# Mutating a nanobody against a DUF3471 domain-containing protein

The target was a DUF3471 domain-containing protein from Spirosomataceae: MKALFLSALLMYTSAAVSPVSAHNTPNQASAFITADDKELQQYAGTYTFTENGTFQKLTITVEKGELYGQVDSNESYKLVKQSEPDSYKSTSTYGSVYTFTRDPNTKAVTGFRMKIMDYNLEGKKDKQ

The starting nanobody, numbered sequentially along its chain, was: EVQLVESGGGLVQAGGSLRLSCVASGITKPNIKMAWYRQPPGNERDWVATIVLDEKSYADSVKGRFTVSRDNAKNTLYLQMNSLEPEDTATYYCWDFMRNIWGQGTLVTVSS

The predicted pose of the binder on its target:
Amino acid sequence: MKALFLSALLMYTSAAVSPVSAHNTPNQASAFITADDKELQQYAGTYTFTENGTFQKLTITVEKGELYGQVDSNESYKLVKQSEPDSYKSTSTYGSVYTFTRDPNTKAVTGFRMKIMDYNLEGKKDKQ
Amino acid sequence: EVQLVESGGGLVQAGGSLRLSCVASGITKPNIKMAWYRQPPGNERDWVATIVLDEKSYADSVKGRFTVSRDNAKNTLYLQMNSLEPEDTATYYCWDFMRNIWGQGTLVTVSS
Repeated sequence: MKALFLSALLMYTSAAVSPVSAHNTPNQASAFITADDKELQQYAGTYTFTENGTFQKLTITVEKGELYGQVDSNESYKLVKQSEPDSYKSTSTYGSVYTFTRDPNTKAVTGFRMKIMDYNLEGKKDKQ
Repeated sequence: EVQLVESGGGLVQAGGSLRLSCVASGITKPNIKMAWYRQPPGNERDWVATIVLDEKSYADSVKGRFTVSRDNAKNTLYLQMNSLEPEDTATYYCWDFMRNIWGQGTLVTVSS
């Protein structure tokens, strides 16, 4: 993890370039954010909980290389990658842990499981 | 064993205020989705308010007068009831959606 962060700094090869007088430095922040956003975009979208009555919708967004989760109309919280594959922990007071699920053939993200307190909930990714 | 115990009910004159408490015992983590319901004498149980994480919602009949809140450190759900009217007379129950358990209720009587 720490090494990954350091190698991201190497990606600022913005190539302080070119004397053709335009102070055109490649936007390293945008490029860096775009690259991280692309990998995280696979999780983004809306999901519907399969259980009735507790929660209805999970919204996953990507902002500046970070994943965010919003349950129903509650506040959106940053999701922090866990050691297990496809697993993220919310920074909310409740500390819910999401494990995204995939189609075994296409590998596309199709749903999620959520552990919150002693409960296990799940849902499916909405189409579109 | 998880139990919900309501308190704070009583007799109050119209226009008055009460604060109800619902204490959850036997848990070590905050409840996620909690609600208040009330059962007027001789009637069915009606929804009053819900709190899900930080999101609050209210029945139209109490909106602006009642406020649901909670203290996660004390595992306590509150209902602040202001500008009480005789039609608010009911037994008030808290409900834990995640565990599907109800409290035993606390009676609120609002006199004219």

Every structure and binding outcome here was predicted by computation, and none was measured.

## P30G and I32L

Relative to the starting design, the variant with P30G and I32L was predicted to bind about the same. Both mutations lay in CDR1, the first binding loop. Neither binder could be placed reliably on the target, so there were no contacts to interpret. The starting design remained the template, meaning the best design so far.

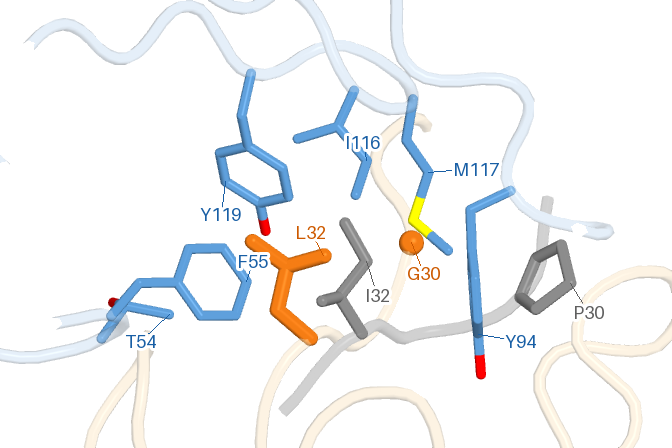
P30G and I32L, with old side chains gray, new ones orange, and target residues, including Phe55, Tyr94 and Tyr119, blue. Here and below, any dashes link polar atoms that lie close in one sampled model; the text follows the consensus of the predictions, so the two can differ.

## V52D and L53K

Now consider V52D with L53K, which worsened predicted binding. Two hydrophobic side chains in CDR2 became charged. Charges are costly to bury, but with the binding geometry uncertain before and after, no contact could explain the loss.

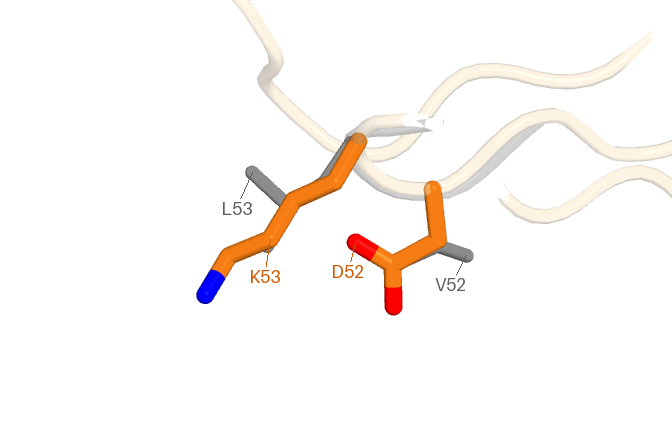
V52D and L53K, with the old binder laid onto the new pose and no target residue close enough to draw.

## E55L

The binder was next altered by E55L, and its predicted grip stayed about as it was. Removing this negative charge from CDR2 still left it unclear how the nanobody sat on the target.

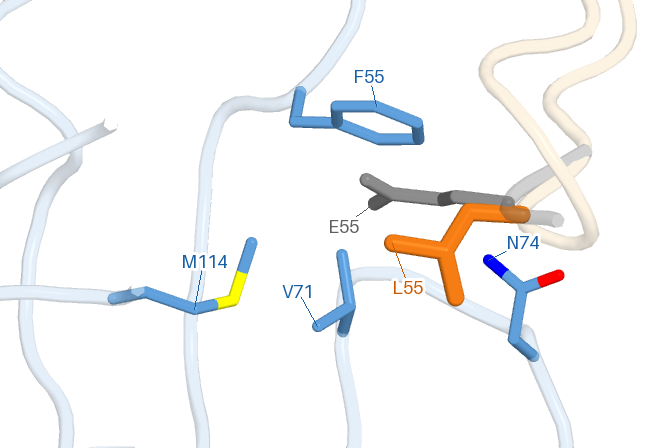
E55L near target Phe55, Val71 and Asn74, with the old binder laid onto the new pose.

## L53Y and R99D

The variant with L53Y and R99D was modelled as a weaker binder than the template. It put an aromatic ring in CDR2 and reversed a charge in CDR3. The docking remained unreliable, and the two effects could not be separated.

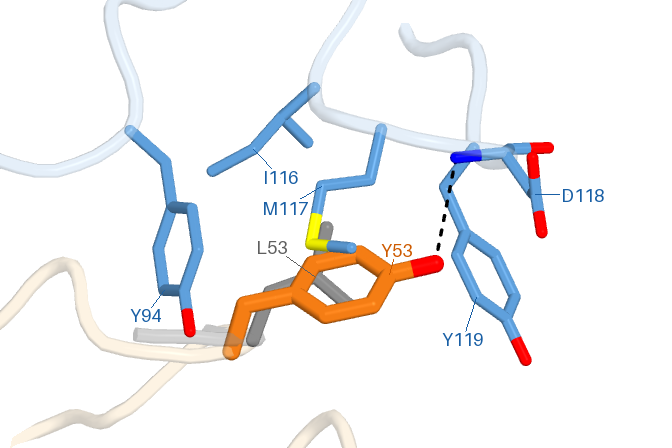
L53Y near target Tyr94, Ile116 and Tyr119, with the old binder laid onto the new pose.

## V52S and N100K

When V52S and N100K were made together, predicted binding went up, and this variant became the template. It also had a credible position on the target. Yet the new Ser52 in CDR2 only grazed target Phe55 and Asn74, and Lys100 in CDR3 only brushed target Asn52. Such faint contacts did not explain the gain or show which mutation mattered.

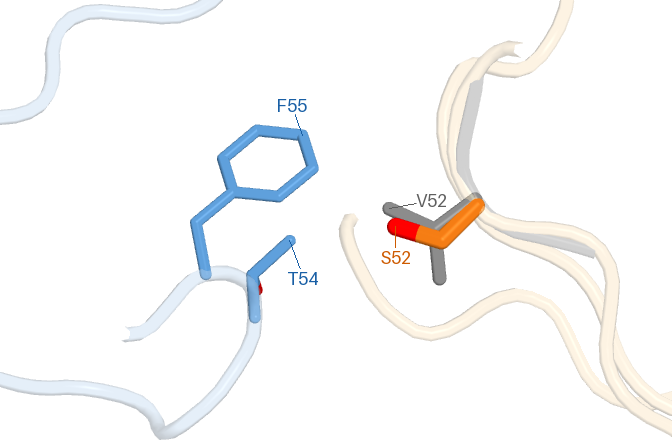
V52S near target Thr54 and Phe55, with the old binder laid onto the new pose.

## P30G, I32L and M98R

Against that new template, P30G, I32L and M98R together were predicted to bind worse. In CDR1, Gly30 traded proline's packing on target Met117 for a backbone hydrogen bond to target Tyr119, and residue 32 lost target Tyr94. In CDR3, Met98 had rested on target Thr54 and Tyr119, whereas arginine kept only the tyrosine.

The losses spread, too. Binder Lys33 lost its hydrogen bond to target Thr54, and binder Leu53 and Asp54 lost contacts with target Asn74. A charge at a packing position may have shifted the interface, though this variant alone could not establish that.

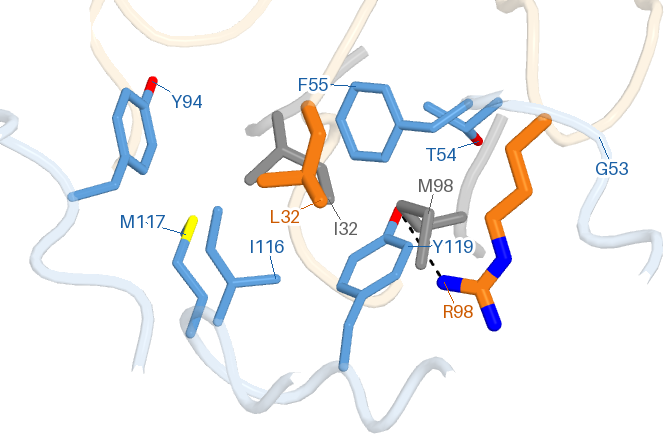
I32L and M98R with target residues including Thr54, Phe55, Tyr94 and Tyr119.

## K33S

Take K33S by itself, which weakened computed binding. Lys33 in CDR1 had lain against target Thr54 and hydrogen-bonded to its backbone. Serine still packed there and still made a hydrogen bond, but no longer to the backbone. Presumably lysine's long reach and charged tip offered something that a short hydroxyl side chain could not.

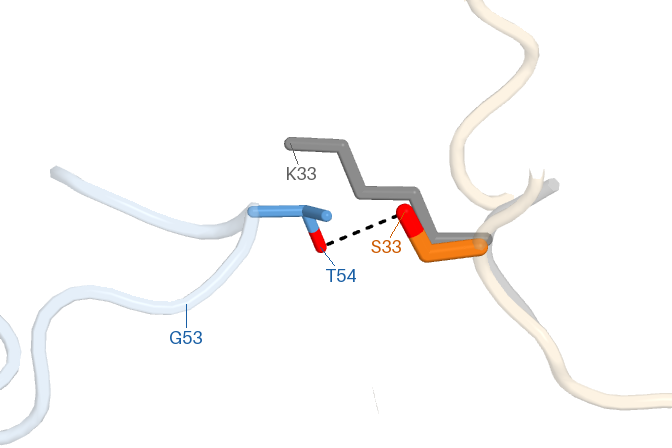
K33S beside target Gly53 and Thr54.

## E55L on the Ser52 and Lys100 template

E55L was tried again, and the modelled grip was essentially unchanged. Binder Glu55 had sat near target Asp72, negative beside negative. Leucine removed that pairing and kept both the packing on target Ser73 and the backbone hydrogen bond to target Asn74, but it no longer packed against that asparagine. The benefit and the cost may have cancelled, and the template kept its glutamate.

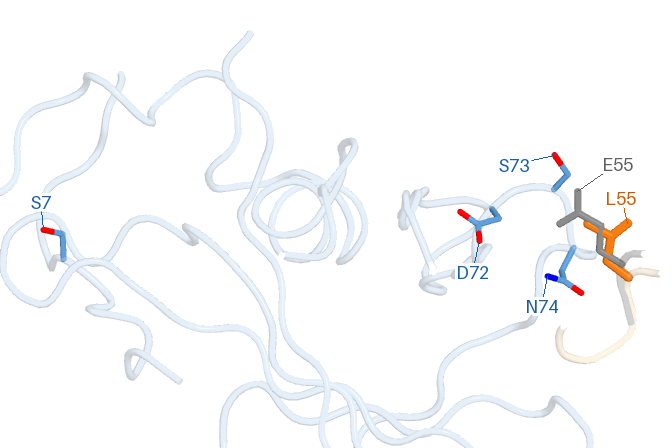
E55L beside target Asp72, Ser73 and Asn74.

## D54S and E55D

The variant with D54S and E55D was a weaker predicted binder than the template. In CDR2, Asp54 had made a backbone hydrogen bond to target Asn74, while serine merely skimmed target Asn74, Tyr77 and Tyr94. The shorter Asp55 held on to target Asn74 and avoided target Asp72, but lost target Ser73. Easing the repulsion apparently did not repay the lost contacts.

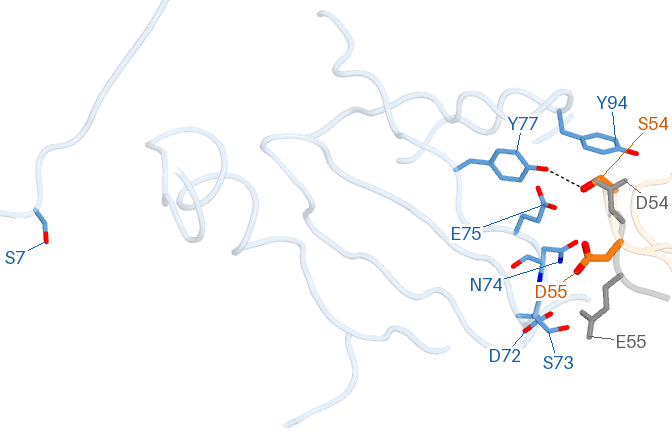
D54S and E55D with target residues including Asp72, Ser73, Asn74 and Tyr77.

## K29Y and N31M

With K29Y and N31M in CDR1, predicted binding stayed about level. Lys29 had leaned on target Asp118, and tyrosine found no lasting partner. Met31 just reached target Tyr94, where asparagine had made no consistent contact. These looked like peripheral changes, and neither was kept.

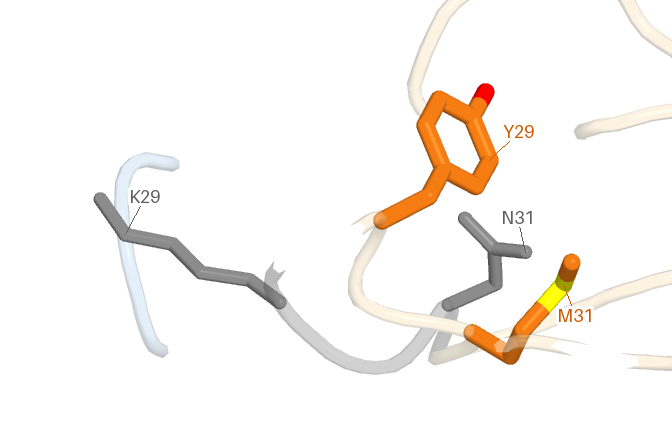
K29Y and N31M, with the old binder laid onto the new pose and no target residue close enough to draw.

## I32L

Relative to the template, the variant with I32L alone was predicted to bind better, and it was carried forward. Binder Ile32 had sat in a hydrophobic patch formed by target Phe55, Tyr94, Ile116, Met117 and Tyr119. Leucine kept those partners except Met117, so notice that the gain came without any new partner. Leucine is the same size as isoleucine but branches farther from the backbone, and that shape may have fitted more comfortably.

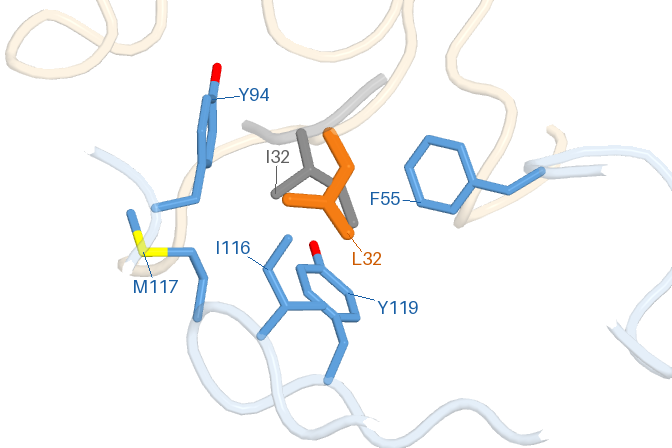
I32L among target Phe55, Tyr94, Ile116, Met117 and Tyr119.

## P30I

Consider P30I, which made predicted binding far worse. Binder Pro30 had packed against target Met117 and, in this template, made a backbone hydrogen bond to target Tyr119. Isoleucine retained only a glancing contact with the methionine. Although binder Asn31 gained a hydrogen bond to target Tyr119, binder Lys29 lost its packing there, and binder Asn72 lost its hydrogen bond to target Tyr94. A bulky, branched residue probably forced CDR1 into a less suitable shape.

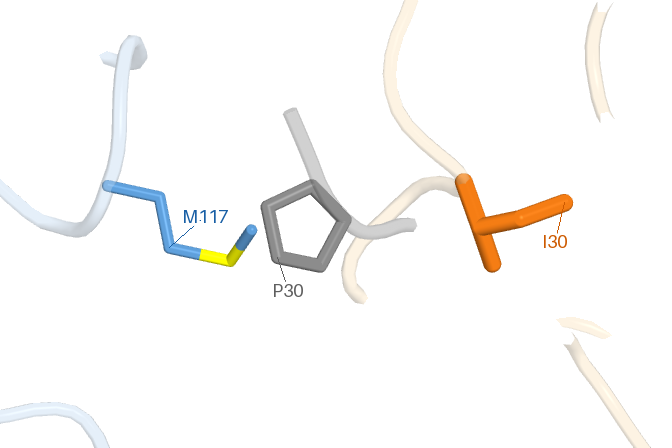
P30I beside target Met117.

## K33S and E55Q

The binder was then altered by K33S and E55Q, and its predicted grip loosened. Ser33 still touched target Thr54, but lysine's hydrogen bond was gone. Gln55 behaved as leucine had, keeping target Ser73 and the backbone bond to target Asn74 while giving up packing on the latter. Since K33S had already hurt alone, it was the likelier cause.

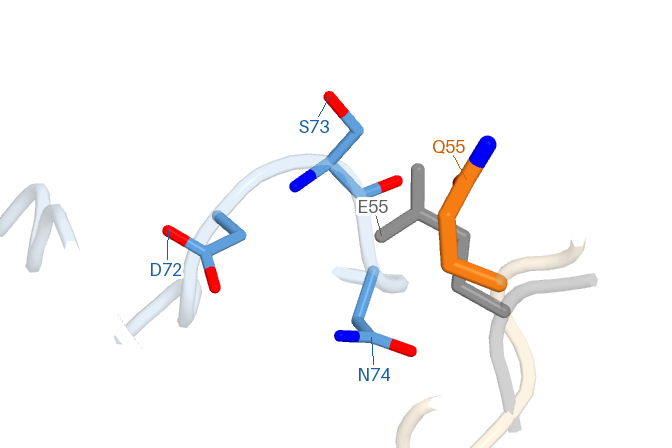
E55Q beside target Asp72, Ser73 and Asn74.

## L32F, S52A and F97L

The variant with L32F, S52A and F97L was computed to be weaker than the template. Phe32 covered more of the target, adding Thr54 and Met117, and binder Lys33 gained a hydrogen bond to the backbone of target Gly53. But Ala52 lost the backbone bond that serine had by then formed with target Asn74, and Leu97 in CDR3 lost a slight contact with target Thr54.

Binder Pro30 and Arg99 also lost their hydrogen bonds to target Tyr119, and binder Glu55 came close to target Asp72. Perhaps the larger ring displaced its neighbours, although nothing isolated its effect.

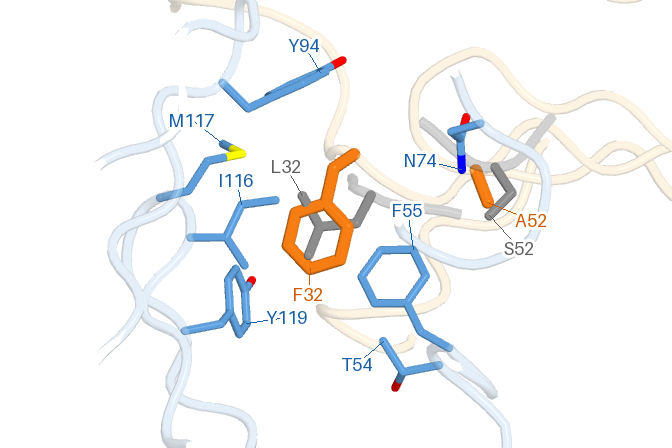
L32F and S52A with target residues including Phe55, Asn74, Tyr94 and Tyr119.

## S52K, F97L and K100Y

When S52K, F97L and K100Y were combined, predicted binding fell steeply, and the nanobody could no longer be placed with confidence. In the template, Phe97 and Lys100 had hardly reached the target, whereas Ser52 had bonded through the backbone to target Asn74. A long, charged lysine in that spot was a plausible culprit, but there were no trustworthy new contacts to check.

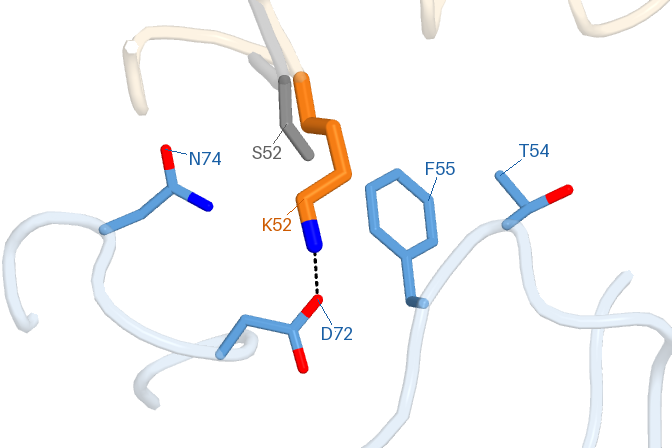
S52K with target Thr54, Phe55, Asp72 and Asn74.

## P30G and M98F

Compared with the template, P30G with M98F was predicted to bind better, and both mutations were kept. Gly30 gave up packing on target Met117 but preserved the backbone bond to target Tyr119. Phe98, like methionine, lay against target Thr54 and Tyr119. Around target Tyr94, binder Leu53 gained a backbone hydrogen bond, while binder Leu32 and Asn72 lost their contacts.

Recall the variant with P30G, I32L and M98R. It differed from this one only at position 98, so the predictions preferred phenylalanine to arginine there, plausibly because a neutral ring packed better. Whether glycine itself helped remained open.

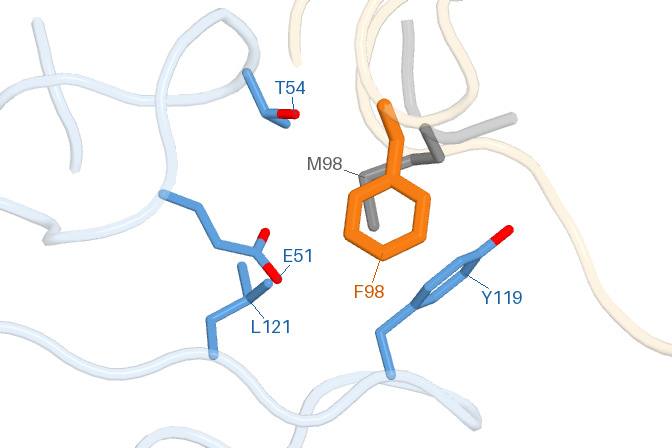
M98F among target Glu51, Thr54, Tyr119 and Leu121.

## E55L, S57T and R99H

Now take E55L, S57T and R99H, which improved predicted binding and together entered the template. Leu55 again kept target Ser73 and the backbone bond to target Asn74, while shedding its packing on Asn74. Position 57 in CDR2 had no persistent contact before or after. His99 in CDR3 stayed against target Tyr119 without arginine's hydrogen bond.

Binder Ser52 and Lys100 also lost hydrogen bonds, to target Asn74 and Asn52 respectively. The contacts therefore did not explain the gain, and no single mutation could take the credit.

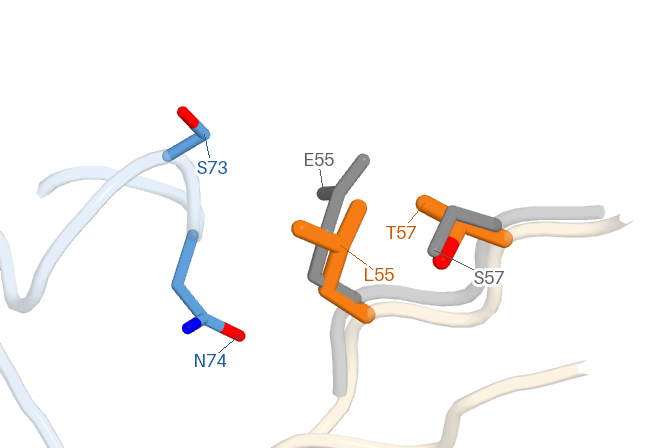
E55L and S57T with target Ser73 and Asn74.

## G30V and L53Y

The binder was altered by G30V and L53Y, and its modelled grip loosened greatly. Val30 lost glycine's backbone bond to target Tyr119. Tyr53 kept leucine's packing on target Phe55, Val71, Tyr94 and Ile116 and added Asn74, but lost the backbone bond to Tyr94.

Binder Lys29 lost its bond to target Asp118, and binder Leu32 exchanged target Thr54 and Tyr119 for Tyr94. New hydrogen bonds from binder Ser52 and Phe97 did not compensate. The pattern echoed P30I, suggesting that position 30 tolerated branching poorly, though the tyrosine may have contributed.

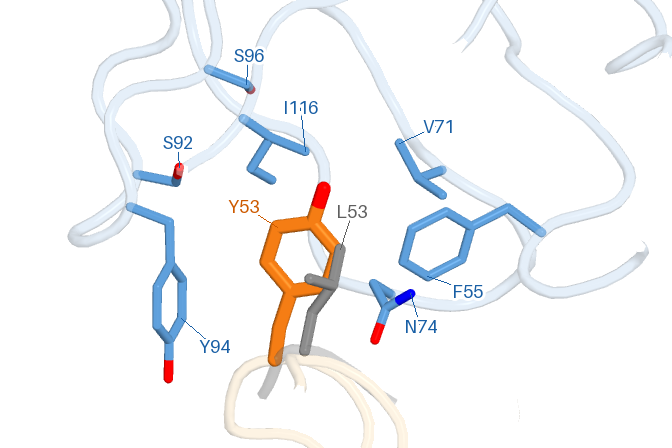
L53Y with target residues including Phe55, Val71, Asn74, Tyr94 and Ile116.

## K29M, K33L and L53F

The variant with K29M, K33L and L53F was a far weaker predicted binder than the template, with no dependable position on the target. Binder Lys29 and Lys33 had hydrogen-bonded to the backbones of target Asp118 and Thr54, which their nonpolar replacements could not do. Phenylalanine may also have crowded the patch that binder Leu53 had occupied. Earlier variants cast more suspicion on losing Lys33 than Lys29.

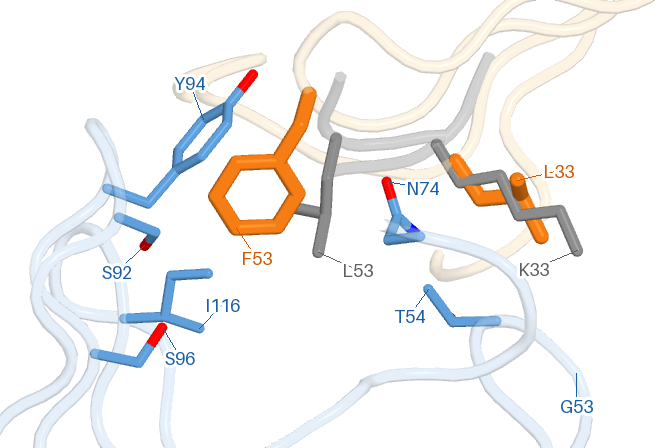
K33L and L53F near target Thr54, Asn74, Tyr94 and Ile116, with the variant laid onto the earlier design's pose.

## The design with P30G, I32L, V52S, E55L, S57T, M98F, R99H and N100K

The best design overall carried these mutations. It was predicted to bind far better than the start, and its interface was modelled with confidence.

Its sequence was: EVQLVESGGGLVQAGGSLRLSCVASGITKGNLKMAWYRQPPGNERDWVATISLDLKTYADSVKGRFTVSRDNAKNTLYLQMNSLEPEDTATYYCWDFFHKIWGQGTLVTVSS

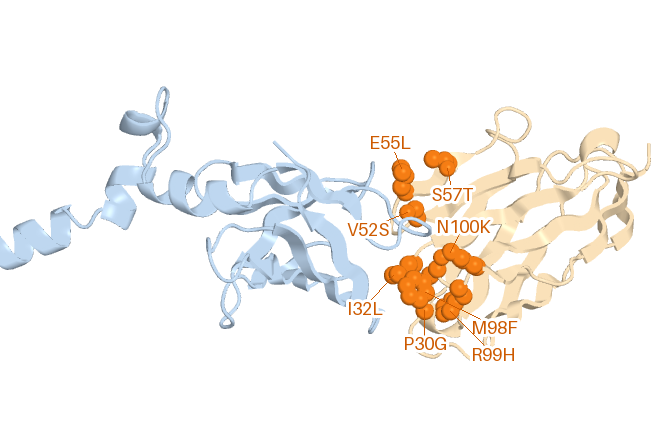
The whole final complex, with the target pale blue, the binder pale orange, and side chains that differ from the start as orange spheres.

So what did this target want from a binder? At the centre, the predictions favored medium-sized hydrophobic side chains. Binder Leu32 and Leu53 shared target Phe55 and Ile116, with the first extending to target Met117 and Tyr119 and the second to target Val71 and Tyr94. Beside them, binder Phe98 laid a ring against target Thr54, Tyr119 and Leu121, and binder His99 also rested on that tyrosine.

Around this core, they favored hydrogen bonds, many involving backbone. Binder Lys33 reached target Thr54, and glycine or proline at binder position 30 allowed a bond to target Tyr119. In CDR2, Asp54 and Leu55 held target Asn74, with Asp54 also bonding to target Tyr77. Binder Lys29 bonded to target Asp118, and framework Arg70 to target Tyr94.

The predictions argued against branched residues at binder position 30, shortening Lys33, and arginine at 98. Aromatic rings at 32 or 53 and charges at 52 also accompanied losses, though always alongside other mutations. Above all, they seemed to favor side chains that fitted the hydrophobic patch while leaving the surrounding loops in place.